Designing a nanobody against a bacterial acylphosphatase

The target was a bacterial acylphosphatase: METMHLLISGKVQGVFFRETSRRLAEKLHINGWIKNCADGKVEAVVTGDKSEVEQFIEFCKTGPERAFVEKVEVSKREKTDFKKFEVIRNH

The starting nanobody, numbered sequentially like the target, was: QVQLQESGGGLVQAGGSLRLSCTTSGFTSINVYLSWFRQAPGEEREFVGAIMRIGGITDYADSVKGRFTISRDNAKNTFYLQMNSLKTEDTAVYYCAALEKKIGYPSYDEGNYYWGQGTQVTVSS

All structures and binding effects were computed by a model rather than measured.

In step 1, introducing Lys101Thr + Ser107Trp into the binder decreased its predicted affinity. These CDR3 residues had hydrogen-bonded to the target's backbone, Lys101 at Thr62, Pro64, Glu65 and Ala67, and Ser107 at Glu65, Arg66 and Ala67. The variant could not be placed reliably, so loss of those bonds was only a plausible cause. The starting design stayed.

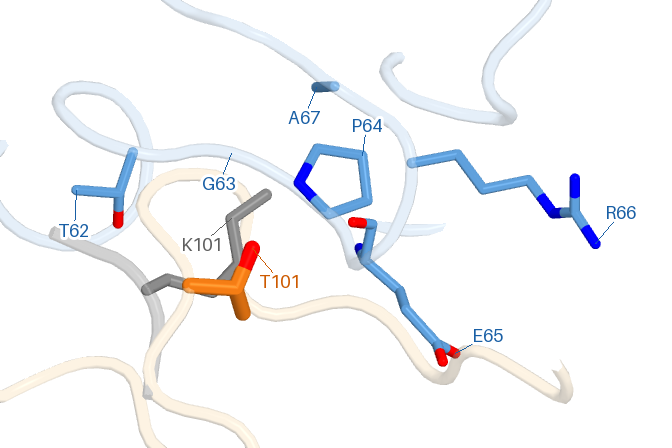
Lys101Thr is laid onto the earlier pose near target Thr62 to Ala67, with the old side chain gray, the new one orange and target residues blue. The close-ups each come from a single predicted structure, whose polar contacts are dashed; the text follows the consensus of the predictions, so the two can differ.

Following Gly56Asn + Ile103Met + Tyr105Arg in step 2, the binder was predicted to bind more tightly. Met103 kept isoleucine's contact with target Lys61 and added Val69, perhaps through its longer, flexible reach. Asn56 only grazed target Lys27, Arg105 brushed Phe68 as tyrosine had, and binder Ser107 stopped packing against Arg66. No single substitution could be credited, and all three were carried forward.

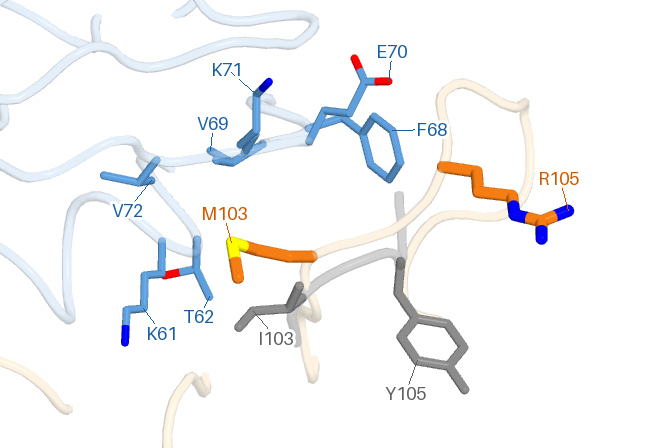
Ile103Met and Tyr105Arg are shown with target Lys61, Phe68 and Val69.

The step 3 variant, Glu110Asp, had a computed affinity similar to the best design so far. Neither acid touched the target steadily, which fitted the indifference to a shorter side chain. Binder Met103 picked up target Glu70, but the substitution was not kept.

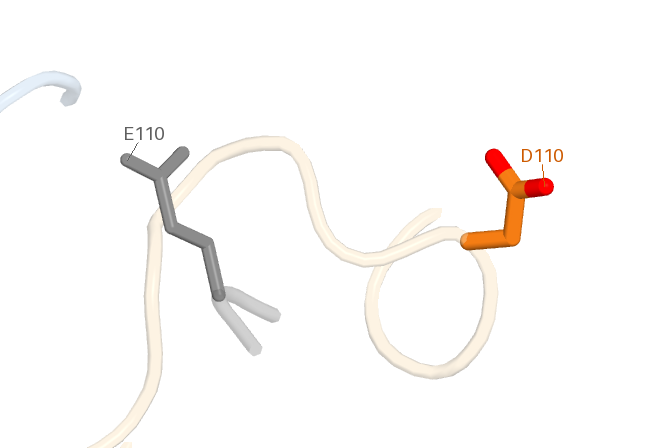
Glu110Asp is shown with the old binder laid onto the new pose.

In step 4, introducing Asn56Gly + Glu110Asp + Asn112Thr lowered the predicted affinity, and the set was dropped. Of the old residues, only Asn56 had reached the target, lightly, at Lys27. The variant had no dependable pose, and such sparse contacts did not explain the decline.

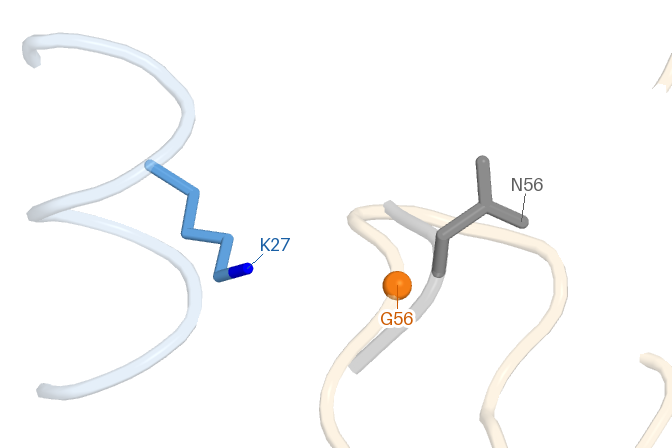
Asn56Gly is shown beside target Lys27.

After Lys101Gly in step 5, the binder was expected to bind far less tightly. Lysine had rested against target Thr62 and bonded to the backbone of Thr62, Pro64, Glu65 and Ala67. An ammonium group suits the carbonyls exposed where a helix ends, and glycine offers no replacement. No trustworthy pose emerged, but lysine looked like an anchor and was retained.

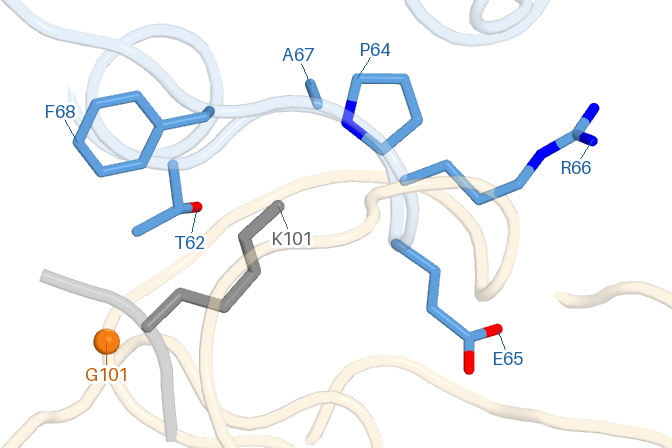
Lys101Gly is overlaid on the earlier pose near target Thr62, Pro64, Glu65 and Ala67.

For Gly55Thr + Thr58Ser in step 6, modelled affinity was far lower, and the pair was discarded. In CDR2, the backbones of Gly55 and Thr58 had hydrogen-bonded to target Lys27 and Arg23, respectively. Branched threonine may have distorted a turn that needed glycine, though the new binding mode was uncertain and serine could also have contributed.

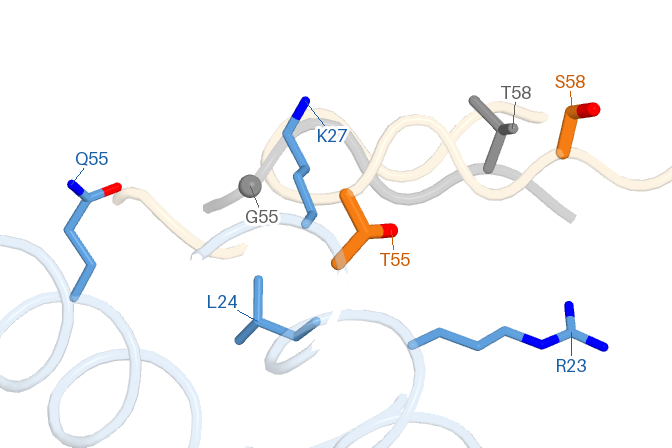
Gly55Thr and Thr58Ser are shown with target Arg23, Leu24, Lys27 and Gln55.

In step 7, introducing Asn31His + Asp59Gln + Glu110Ile sharply decreased predicted affinity. Asn31 in CDR1 had lain against target Thr62, Asp59 had formed a salt bridge with Arg23, and Glu110 had no steady partner. Losing the charge opposite Arg23 was one likely cost, but the substitutions were not separated and the pose was unresolved. None was kept.

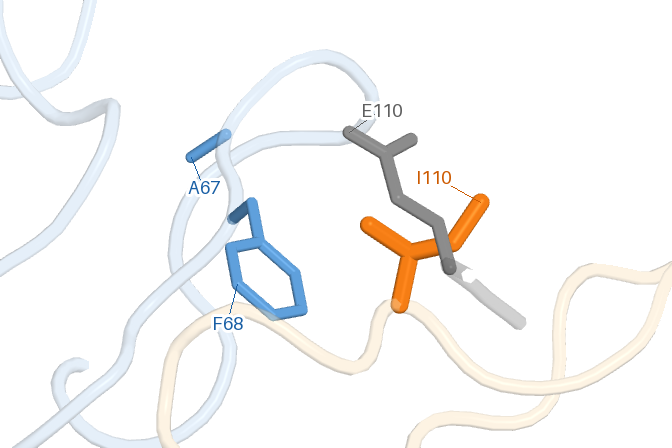
Glu110Ile is overlaid on the earlier pose near target Ala67 and Phe68.

Following Arg105Tyr + Pro106Tyr in step 8, predicted binding was much weaker, and the pair was rejected. Both old residues had only skimmed target Phe68, and the variant could not be positioned with confidence. Tyrosine at 105 had been compatible with the starting pose, which cast more suspicion on losing proline's restraint of CDR3.

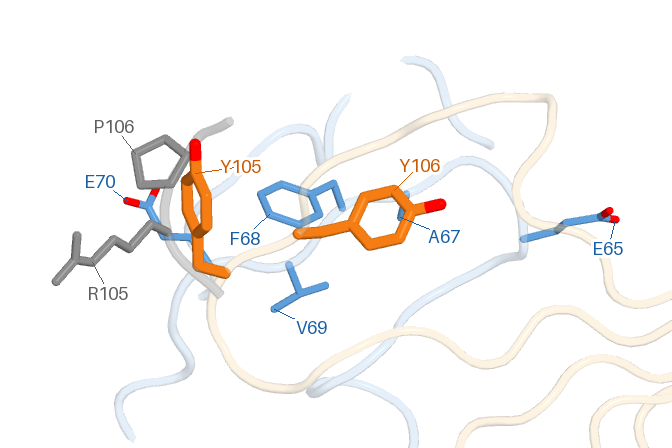
Arg105Tyr and Pro106Tyr are overlaid on the earlier pose near target Ala67, Phe68 and Val69.

The step 9 variant, Met103Trp, had far lower computed affinity. Methionine had fitted against target Lys61 and Val69, where a rigid indole may simply have been too large, although no reliable pose showed this. Methionine stayed.

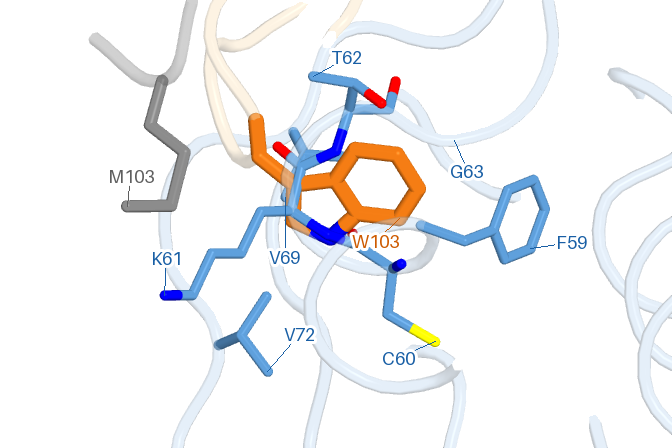
Met103Trp is overlaid on the earlier pose near target Lys61, Thr62, Val69 and Val72.

In step 10, introducing Tyr33Val greatly reduced predicted affinity. This CDR1 tyrosine had covered target Pro64 and Glu65, and aromatic rings pair well with proline. Valine was presumably too short to do the same, though its placement was uncertain. Tyrosine was retained.

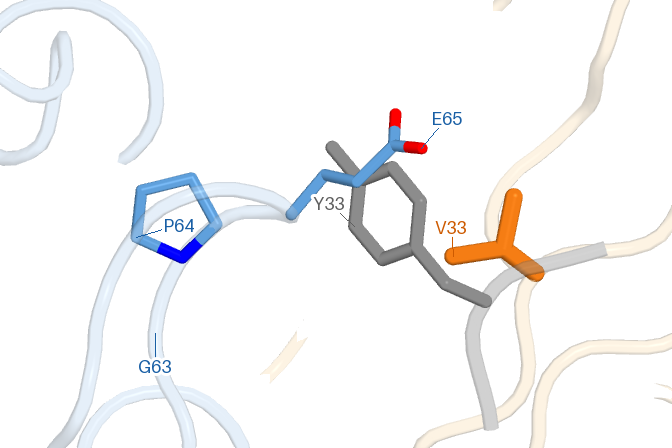
Tyr33Val is shown with target Gly63, Pro64 and Glu65.

After Met103Glu in step 11, the binder was expected to bind about as tightly as the best design so far. Glutamate still lay against target Lys61, but lost Val69 and approached the like charge of Glu58. Its tolerance, unlike tryptophan's, suggested that a slender shape mattered more here than hydrophobicity. It was not adopted.

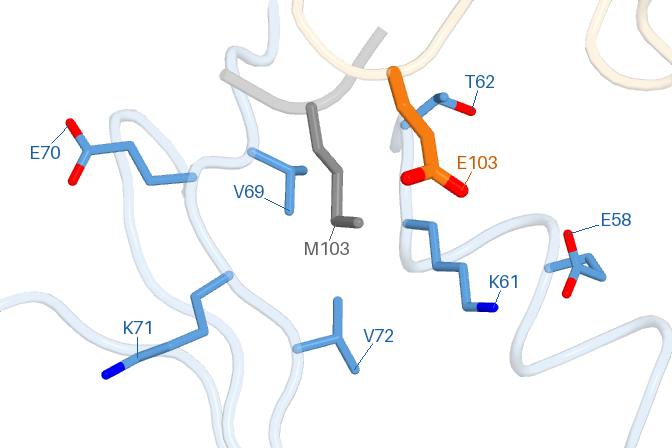
Met103Glu is shown with target Glu58, Lys61 and Val69.

For Tyr108Arg + Glu110Asp in step 12, modelled affinity was higher, and both were carried forward. Neither position touched the target consistently before or after, so contacts did not explain the gain. Since Glu110Asp alone had been neutral on the same design, Arg108 probably contributed, by itself or together with the aspartate.

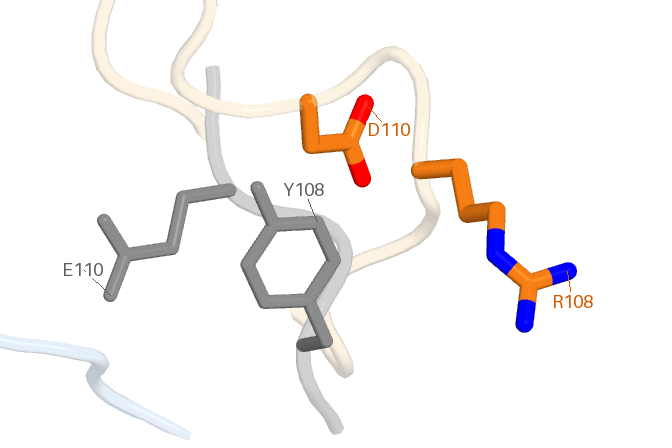
Tyr108Arg and Glu110Asp are shown with the old binder laid onto the new pose.

In step 13, introducing Val32Ala + Asn56Gly increased predicted affinity, and both were kept. Where asparagine had grazed target Lys27, the restored glycine hydrogen-bonded to it through its backbone. Binder Ile54 gained contact with Glu58, while Asn31 lost its bond to the target's Gly63 backbone. Glycine may have let CDR2 settle against the helix, but position 32, despite having no steady contact, could have helped indirectly.

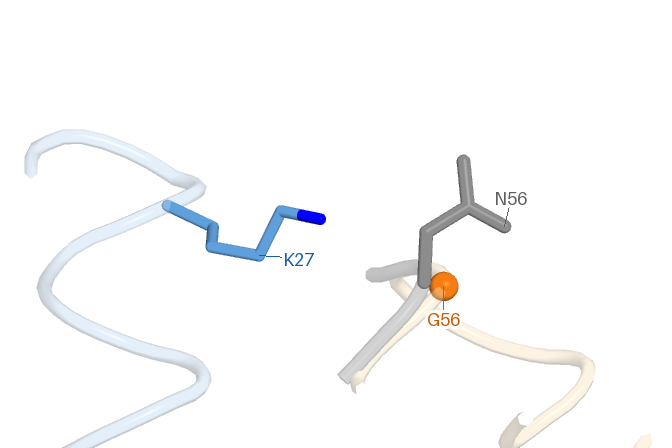
Asn56Gly is shown beside target Lys27.

Following Asn112Thr in step 14, predicted binding was tighter, and threonine was kept. Neither residue made a lasting contact, so the effect was presumably indirect: binder Ile30 gained target Thr62, while Leu99 lost Glu65. The design now held all three substitutions rejected in step 4, suggesting that their effect depended on Ala32, Arg108 or both.

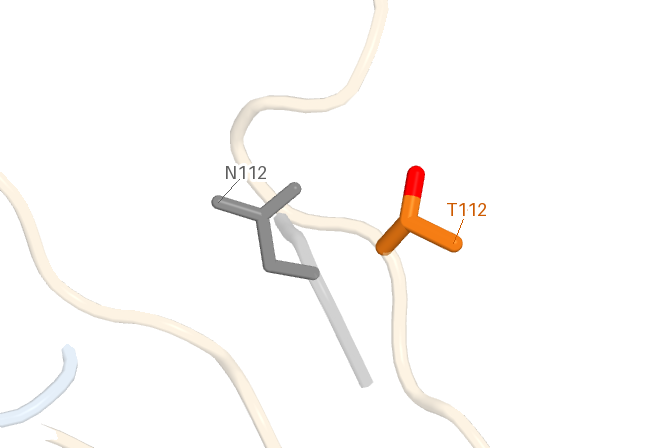
Asn112Thr is shown with no target residue near enough to draw.

The step 15 variant, Ile30Asp, had a computed affinity similar to the best design so far. Isoleucine had leaned on target Lys61 and Thr62, whereas aspartate found no steady partner, so that packing apparently contributed little. Isoleucine stayed.

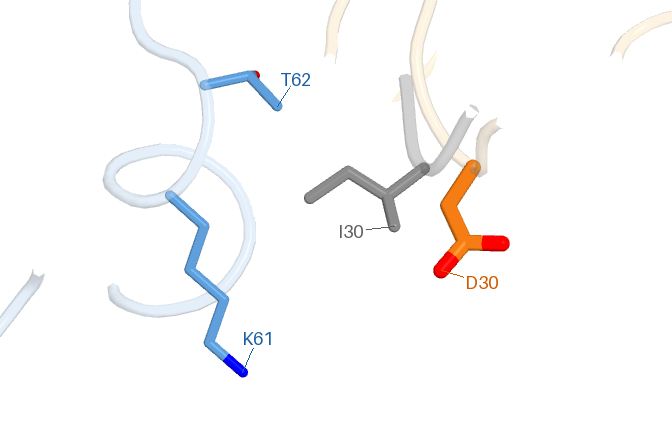
Ile30Asp is shown with target Lys61 and Thr62.

In step 16, introducing Met103Gln + Pro106Tyr strongly decreased predicted affinity. Methionine had touched target Lys61, Val69 and Lys71, but glutamine kept only Lys61, and tyrosine lost proline's contact with Phe68. Binder Ile30 also lost Thr62. New contacts from Ile57 to target Lys27 and Leu99 to Glu65 evidently did not compensate, and the pair was dropped.

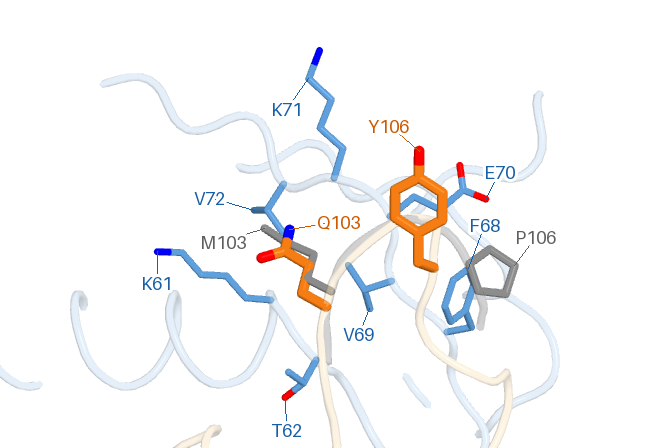
Met103Gln and Pro106Tyr are shown with target Lys61, Phe68, Val69 and Lys71.

After Pro106Tyr alone in step 17, the binder was expected to bind far less tightly. Tyrosine still met target Phe68, but distant contacts shifted: binder Ile30 and Asn31 stopped packing against Thr62, while Ile30, Met52 and Ile57 gained target Glu58, Thr20 and Lys27, respectively. Proline, which was retained, therefore seemed to matter for loop shape beyond its direct contact.

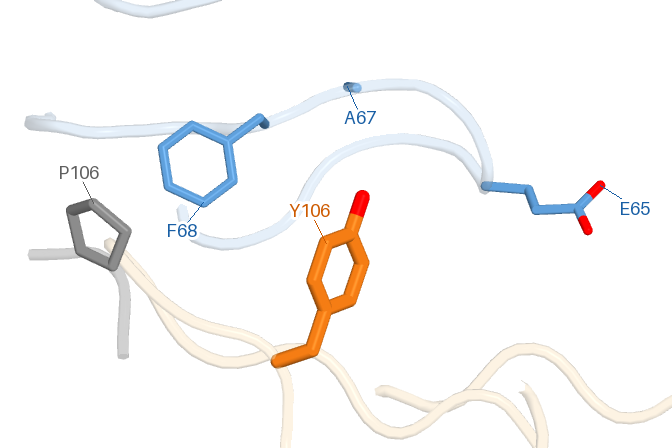
Pro106Tyr is shown near target Glu65, Ala67 and Phe68, with the old binder laid onto the new pose.

For Lys102Gly + Pro106Tyr in step 18, modelled affinity was far lower, and neither was kept. Lysine had brushed target Lys61, Thr62 and Val69, glycine brushed only Thr62, and Tyr106 lost the Phe68 contact. Because Pro106Tyr was already very damaging alone, glycine's own effect remained unclear.

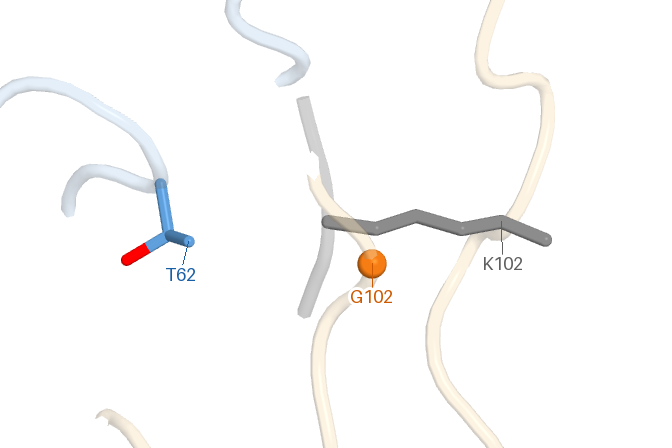
Lys102Gly is shown beside target Thr62.

The best design overall came from step 14 and was predicted to bind far better than the start. It carried Val32Ala + Ile103Met + Tyr105Arg + Tyr108Arg + Glu110Asp + Asn112Thr, and its interface was modelled with confidence.

Its sequence was: QVQLQESGGGLVQAGGSLRLSCTTSGFTSINAYLSWFRQAPGEEREFVGAIMRIGGITDYADSVKGRFTISRDNAKNTFYLQMNSLKTEDTAVYYCAALEKKMGRPSRDDGTYYWGQGTQVTVSS

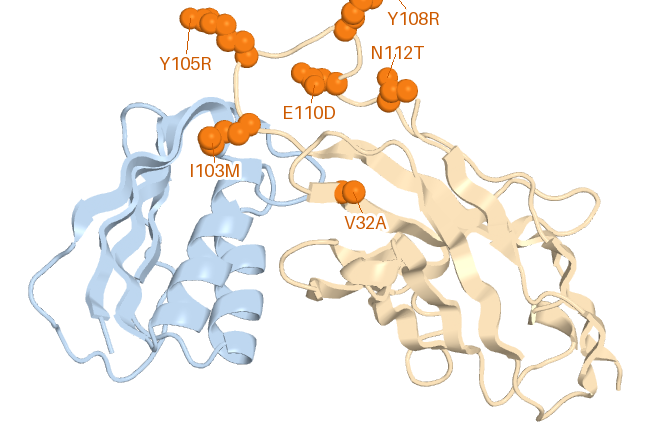
The whole final complex shows the target in pale blue and the binder in pale orange, with side chains that differ from the start as orange spheres.

The predictions favored a binder that gripped the target from Lys61 to Lys71. That meant lysine at binder position 101 to bond to the loop backbone, an aromatic ring at 33 against Glu65, proline at 106 beside Phe68, and a slender, flexible side chain such as methionine at 103. In the final model, binder Asn31, Gly104 and Tyr113 added hydrogen bonds to target Thr62, Val69 and Glu65, and Asp110 touched Phe68.

Along the target helix bearing Arg23 and Lys27, the favored design had glycines at 55 and 56 for backbone bonds to Lys27, hydrophobic Ile57 against Thr20, Arg23 and Leu24, and an acid at 59 opposite Arg23, though none of these was tested alone. The predictions argued against removing the side chain at 101, shrinking 33 to valine, or placing large aromatics at 103 or 106. They also rewarded some changes outside the direct contacts, as at 108 and 112, whose value seemed to depend on the rest of the binder.